# Editing a Helical Minibinder Against an Archaeal ArsR-Type Protein

The starting design was a helical minibinder of 90 residues, and the prediction gave it no settled position on its target. That target was an archaeal HTH arsR-type domain-containing protein, of which the sequence here may be a single domain.

Target sequence: MRNVNRGLASRSKIIDAMEKGKTRINEISEKTGLTESCVSHHLRLLLRQRVVSSAVVGRGNRWSLTKYGQEKLG

Starting design: DLPLLTKKEVKIFKKLIKSLIKGVKKAAKKGLDKKIAKKVISELKELLKNIPEYSPINVLFDLYDIMDDVGEKEYYKMIKAVSEEIFDNQ

Here is the predicted structure of the unmutated complex.
């Protein structure tokens, strides 16, 4: 029977926001409706799995999908 | 596909989830909305029941989402500590 999969739904919302050009935690939070804390924790997990990458640009991190992360969606 | 949990990881996650359930029950007695507490506890119990069917990262994704309904930073710290134990000891 179907188990709880809220985390997978939130992961999908984050990836969708990033596909639409959002690169910062606050922007992803606004787009997804998830808290910045939730987004941050998810991005760190996705970073460990090489689905996303981050770079420091100006005053903060910019988050982007890797090629691997794009293939997981497509 | 991500790898499934090892036996050691199952024990670690079960211990964490049981601690989270206990914490939310205490929070409900101290003012956390009982409807929120009931929902969170139910979801944690369902995750606990099915944990061997998950990979470590899927458990962590679910835990962060479930505990975000409570919103207390203590729970995020507990989840993060387990994440570091599992991935940083690889």
């Amino acid at each position: 029977m179907r188990n709880v999969n809220r985390g997978l739904a939130s992961r999908s919302k984050i990836i969708d926001a990033m596909e639409k050009g959002k690169t910062r935690i606050n922007e992803i939070s606004e787009k997804t409706g998830l808290t910045e804390s939730c987004v941050s924790h998810h991005l760190r997990l996705l970073l460990r799995q090489r689905v996303v990458s981050s770079a420091v640009v100006g005053r903060g991190n910019r988050w982007s999908l890797t090629k691997y992360g794009q293939e997981k969606l497509g | 596909d991500l790898p499934l949990l090892t036996k050691k990881e199952v024990k670690i996650f079960k211990k964490l989830i049981k601690s989270l359930i206990k914490g939310v029950k205490k929070a409900a007695k101290k003012g956390l909305d009982k409807k929120i507490a009931k929902k969170v506890i139910s979801e944690l119990k369902e995750l606990l029941k099915n944990i061997p069917e998950y990979s470590p990262i899927n458990v962590l994704f679910d835990l962060y989402d479930i505990m975000d309904d409570v919103g207390e930073k203590e729970y995020y710290k507990m989840i993060k500590a387990v994440s570091e134990e599992i991935f940083d000891n690889q």

Every structure and outcome that follows came from a model that predicts structures, and none was tested in the laboratory. A script chose the edits, and each variant was built on and compared with the best design so far, which we will call the reference.

## 1. D88->L

The first edit replaced an aspartate in the binder's fourth helix with leucine, trading a negative charge for a hydrophobic group. With the starting design unplaced, D88 had no contacts we could trust.

The variant came out behind in the prediction, and the starting design stayed the reference. The leucine version could not be placed reliably either, so there were no contacts to explain the drop.

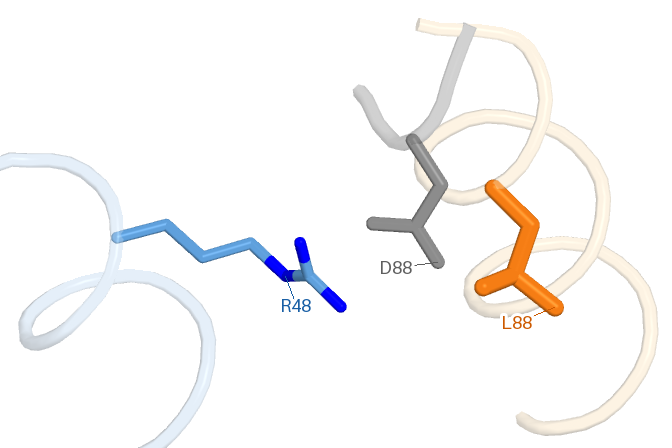
The binder edit D88->L beside target R48, with the old side chain in gray, the new one in orange and the target in blue. Each close-up shows one of several predicted models, with close polar atoms joined by dashes; the discussion ignores those that don't recur across predictions.

## 2. L2->E/Y76->F/S83->E/E84->K

Next came four edits at once, one in the binder's opening loop and three in helix 4. Again, none of the old residues had a dependable partner on the target.

This variant was far superior by the score and became the reference, with all four edits carried forward. Now we had an interface to look at. Binder E2 formed a hydrogen bond to target Q49, and F76 rested against target H41. E83 made salt bridges with target R44 and R48 while lying against L45 and R48, and K84 found no steady partner.

A glutamate reaches farther than a serine and brings a charge that suits neighboring arginines, so E83 offered an appealing explanation. But the edits arrived together, and the gain belonged to the set.

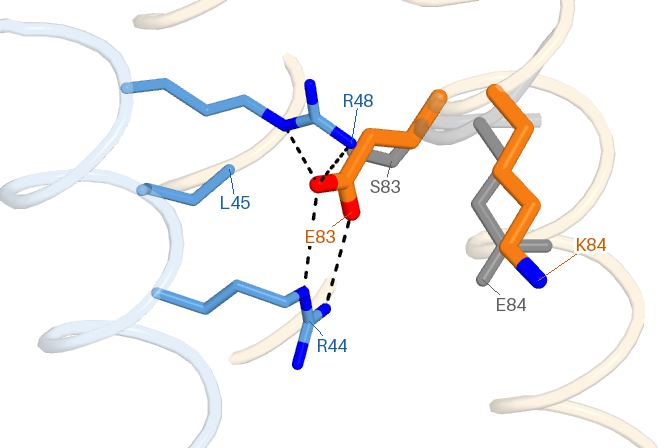
The binder edits S83->E/E84->K, with target R44, L45 and R48.

## 3. F61->Y

This edit added a hydroxyl to a ring in binder helix 3. The phenylalanine had been nestled among target G7, R11, H42, L45, L46 and Q49.

The change was predicted to destabilize the complex severely, and F61 stayed. The tyrosine kept most of those neighbors and hydrogen-bonded to Q49, but it no longer met L46, and the binder shifted. Binder D65 lost its backbone hydrogen bond to target R6, and binder D69 lost its salt bridge to the same arginine. A close approach of like charges, binder K80 and target R44, disappeared too.

The likely reading was that this partly hydrophobic pocket could not take the hydroxyl without displacing the binder. A new hydrogen bond can cost more elsewhere than it earns locally.

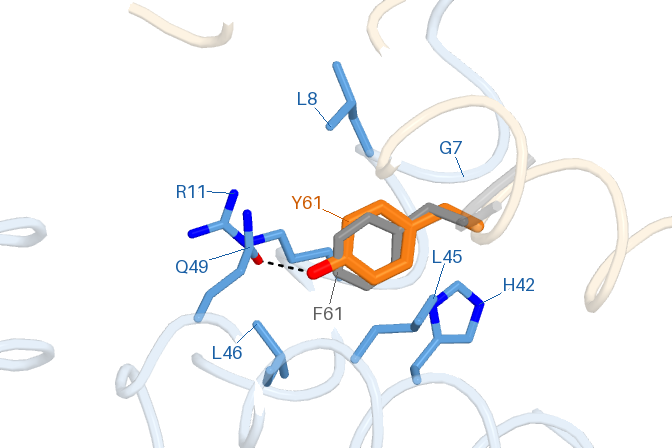
The binder edit F61->Y among target G7, L8, R11, H42, L45, L46 and Q49.

## 4. P52->E

Here a proline near the end of binder helix 2 became glutamate. The proline had made no lasting contact with the target.

The prediction put this variant plainly ahead, and E52 joined the reference. The glutamate made no lasting contact either, so the interface did not explain the gain. Perhaps removing proline, which lacks a backbone amide hydrogen, helped the helix, or perhaps the negative charge suited an arginine-rich target from a distance.

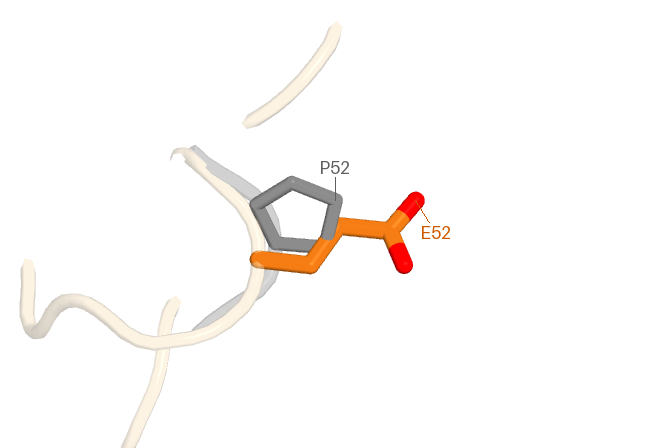
The binder edit P52->E, with no target residue near enough to be drawn.

## 5. F61->Y

The tyrosine edit was then made on the reference that carried E52. As before, binder F61 lay among target G7, R11, H42, L45, L46 and Q49.

By the score the variant was far inferior, and it was set aside. This time the binder could not be positioned with any certainty. A large loss on both backgrounds strengthened the inference that the pocket preferred a ring without a polar tip.

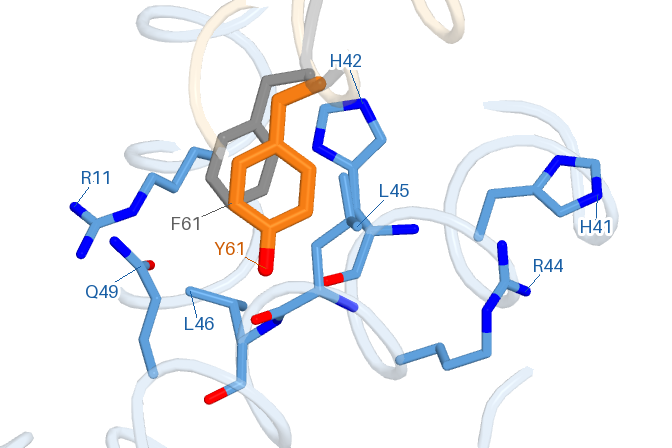
The binder edit F61->Y, laid onto the earlier design's pose, with target R11, H41, H42, R44, L45, L46 and Q49.

## 6. Y54->Q/D62->Y/Y64->S/D65->N

These edits fell in binder helix 3 and the loop before it. Y54 had hydrogen-bonded to target N5, and D62 to the backbone of target G7. Y64 had lain against target H41 and L45, with a hydrogen bond to R44. D65 had pressed against target R6 and G7, making a salt bridge and a backbone hydrogen bond with R6 and a hydrogen bond with S10.

Together they came out far behind in the prediction, and none was kept. No reliable binding arrangement remained. The set removed two negative charges and the ring at position 64 while adding bulk at position 62. Any of those changes could have mattered, and this variant could not separate them.

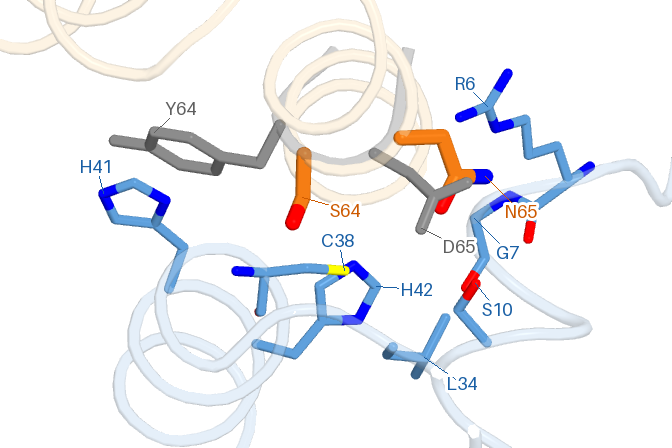
The binder edits Y64->S/D65->N, laid onto the earlier design's pose, with target residues including R6, G7, S10, H41 and H42.

## 7. L60->T

Binder L60, in helix 3, had leaned on target L45. The edit made it a threonine.

A large destabilization of the complex was predicted, so the leucine stayed. The variant had no well-defined place on the target. Threonine is shorter, more polar and less comfortable in a helix, so it may have weakened both the contact between the leucines and the helix that presented F61.

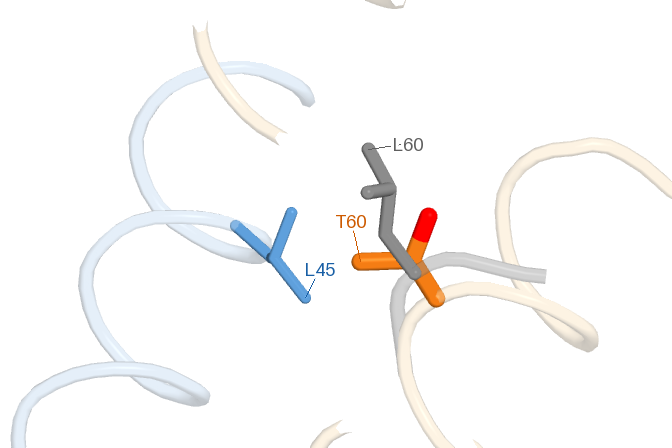
The binder edit L60->T beside target L45.

## 8. D68->N

Farther along binder helix 3, an aspartate became its neutral counterpart, asparagine. D68 had sat against target T35 and hydrogen-bonded to both T35 and S37.

This variant fell far behind in the prediction, leaving the reference unchanged. N68 kept the contacts with T35 and touched target C38, but the bond to S37 was gone. Elsewhere, binder E43 and E83 gained packing against target R6 and L45, respectively.

A carboxylate is generally a stronger hydrogen-bond acceptor than an amide, and it complements a positive target. The lost charge may therefore have mattered more than any single bond.

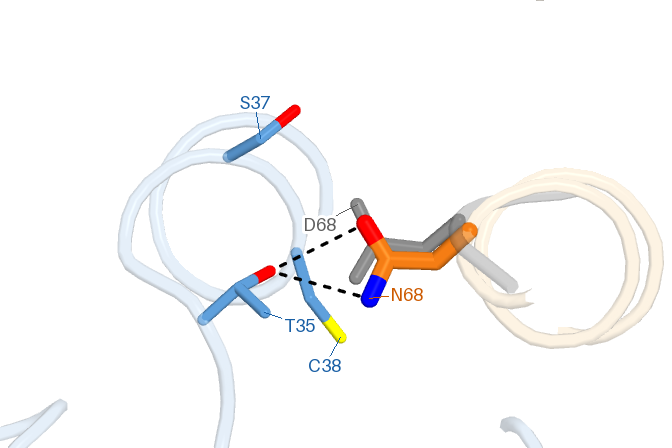
The binder edit D68->N with target T35, S37 and C38.

## 9. E53->M

At the end of binder helix 2, a glutamate became methionine. E53 had only grazed target M1, R2 and N3.

The score was essentially level, and the reference kept its glutamate. M53 made no persistent contact with the target. This position apparently lay too far out on the rim for the exchange to matter.

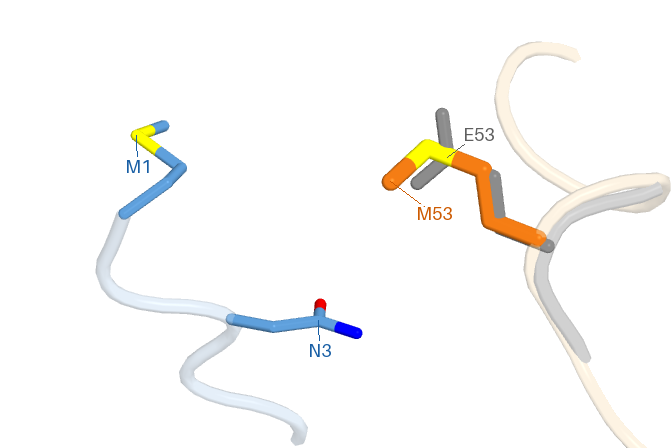
The binder edit E53->M near target M1 and N3.

## 10. K39->Y/E43->D/D68->E/E83->A

This set spanned three binder helices. K39 had placed its positive charge near target R6, while E43 formed a salt bridge with that arginine. D68 had hydrogen-bonded to target T35 and S37, and E83 had paired with target R44 and R48.

The combination was predicted to destabilize the complex greatly and was dropped. The binder no longer docked convincingly. Any relief from removing the lysine was presumably outweighed, since alanine could not form the salt bridges of E83, and the other two acids changed their reach. No single edit could be blamed.

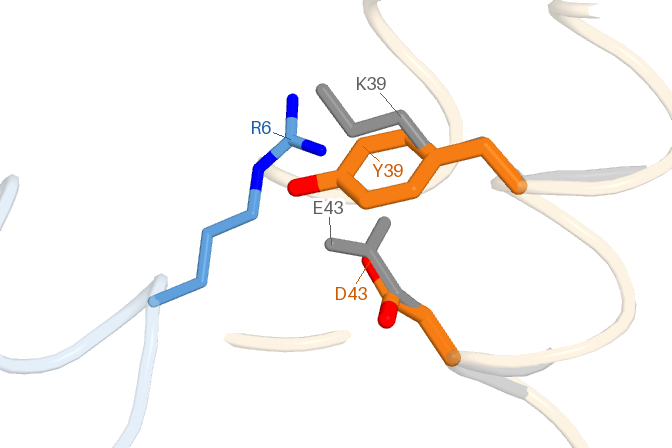
The binder edits K39->Y/E43->D, laid onto the earlier design's pose, with target R6.

## 11. E43->Y/F61->W/D62->V/D68->E

Another four edits came together. Binder E43 had paired with target R6, and F61 had filled the pocket around target H42, L45 and L46. D62 had bonded to the backbone of target G7, and D68 to target T35 and S37.

The result was far inferior by the score, and the reference held. With no trustworthy placement, we could only infer why. Tryptophan may have been too large for the pocket, valine's side chain could not make a hydrogen bond, and tyrosine could not make a salt bridge. D68->E had now appeared in two losing sets, but never alone.

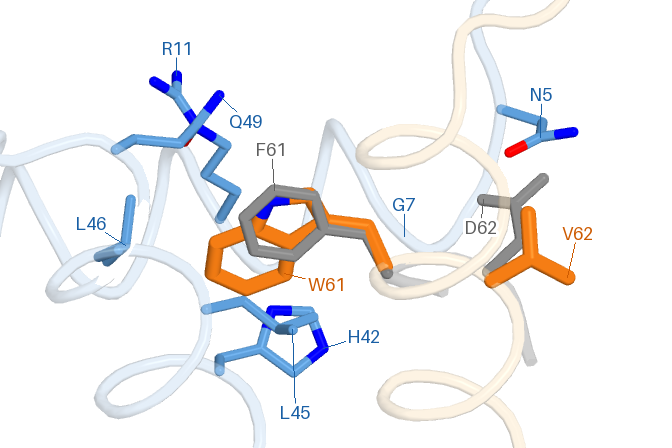
The binder edits F61->W/D62->V, laid onto the earlier design's pose, with target N5, G7, R11, H42, L45, L46 and Q49.

## 12. I57->F

Near the start of binder helix 3, an isoleucine became phenylalanine. I57 had rested on target L45, R48 and Q49.

The edit was predicted to stabilize the complex, and this variant became the reference. F57 lay against R48 and Q49, while binder E83 picked up contact with L45. A flat ring can pack well along arginine and glutamine side chains, which may explain how the design improved without position 57 reaching any new partner.

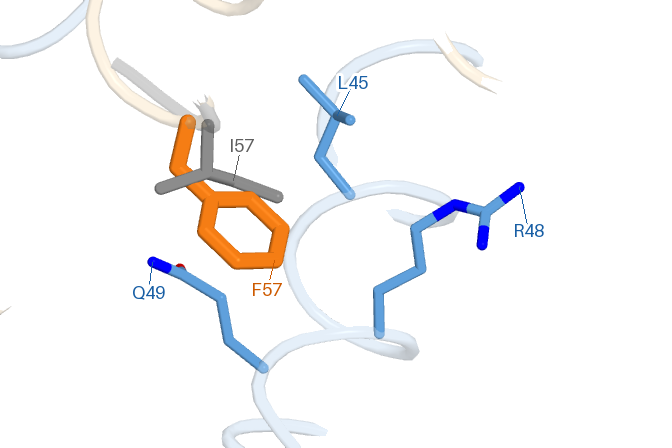
The binder edit I57->F with target L45, R48 and Q49.

## 13. F76->M

In binder helix 4, the phenylalanine that touched target H41 became methionine.

The prediction put the two designs about even, and F76 was retained. M76 still met H41, binder F57 gained contact with target L45, and binder D68 lost its hydrogen bond to target S37. A flexible hydrophobic chain seemed to serve about as well as a ring here. The S37 bond also went with little net cost, which fitted the idea that charge mattered at position 68.

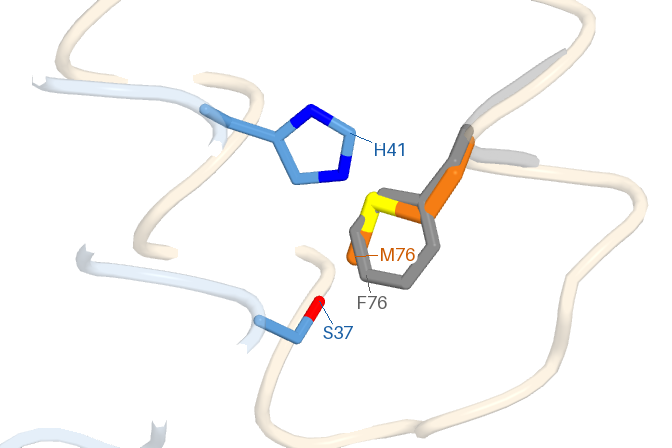
The binder edit F76->M with target S37 and H41.

## 14. D65->R

This edit reversed a charge in binder helix 3. In the reference, D65 was tucked against target R6, G7 and H42, with a salt bridge and a backbone hydrogen bond to R6 and hydrogen bonds to S10 and H42.

The variant finished far behind in the prediction and was discarded. It had no definite position on the target. The probable cause was a long, positive side chain crowded beside R6, where a short, negative one had tied several polar groups together.

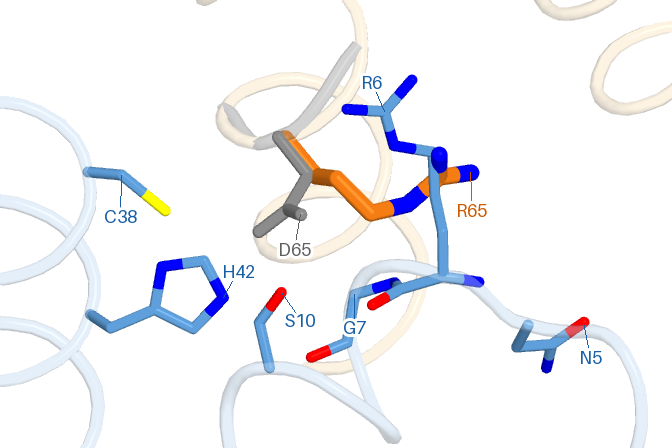
The binder edit D65->R, laid onto the earlier design's pose, with target N5, R6, G7, S10, C38 and H42.

## 15. F61->K

Binder F61, still surrounded by target G7, R11, H42, L45, L46 and Q49, now became lysine.

The prediction was for a much less stable complex, so the reference stood. Where the binder sat became uncertain. Lysine would have put a positive charge among leucines and near R11, without a broad ring to fill the space. Like the tyrosine and tryptophan variants, it pointed toward a pocket suited to a nonpolar group of phenylalanine's size.

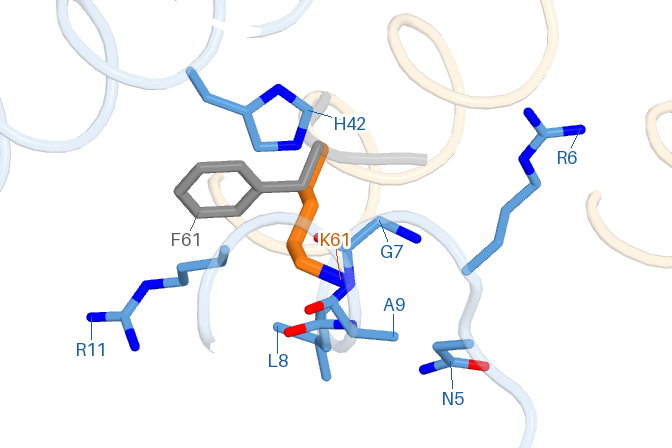
The binder edit F61->K, laid onto the earlier design's pose, with target residues including G7, L8, R11 and H42.

## 16. I66->W

An isoleucine in binder helix 3 became tryptophan. I66 had only brushed target R6.

By the score this variant was greatly inferior, and it was not kept. W66 pressed against R6 and binder F57 gained contact with target L45, but the salt bridge between binder E43 and R6 was lost. The bulky ring probably disturbed the acidic surroundings of that arginine, and the added packing did not compensate.

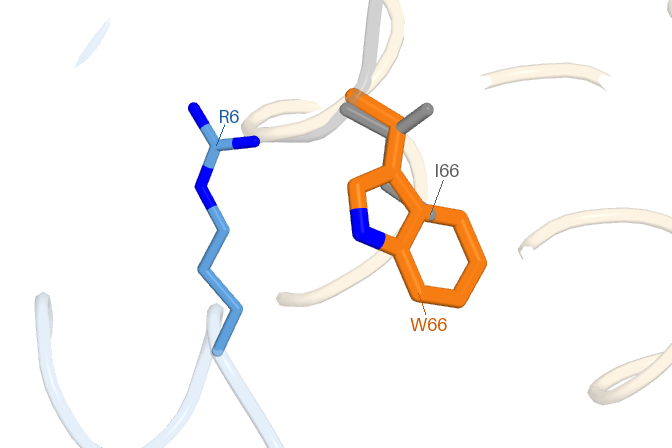
The binder edit I66->W beside target R6.

## The final design

The best design was variant 12, which carried L2->E/P52->E/I57->F/Y76->F/S83->E/E84->K. It came out far ahead of the start, with a confidently predicted interface.

Final sequence: DEPLLTKKEVKIFKKLIKSLIKGVKKAAKKGLDKKIAKKVISELKELLKNIEEYSPFNVLFDLYDIMDDVGEKEYFKMIKAVEKEIFDNQ

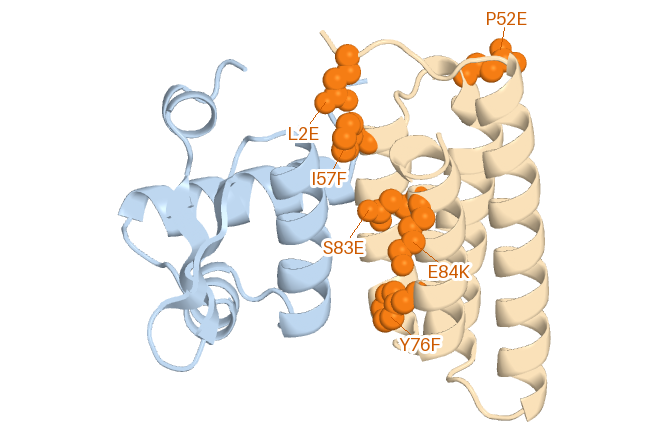
The whole final complex, with the target in pale blue, the binder in pale orange and the side chains that differ from the start as orange spheres.

## What this target wanted from a binder

The predictions favored a hydrophobic center on binder helix 3. F61 occupied the pocket around target H42, L45 and L46, with L60 on target L45 and Y64 across H41 and L45. At position 57, phenylalanine was preferred to isoleucine against target R48 and Q49. In helix 4, either phenylalanine or methionine at position 76 could cover target H41.

Around that center, the predictions favored acids. Binder E43, D65 and D69 gathered around target R6, while E83 paired with target R44 and R48, and D88 with R48. Binder D62 met the backbone of target G7, and D68 met target T35 and S37. Single edits gave the strongest support for aspartate at positions 65 and 68, whereas the case for most other acids rested on contacts or grouped edits.

The changes to avoid, by these predictions, were a hydroxyl or positive charge at position 61, a small polar residue at 60, a reversed charge at 65, a neutral amide at 68 and a bulky ring at 66. The favored binder fitted its nonpolar side chains closely to the target's leucines and left room for its carboxylates to reach the surrounding arginines.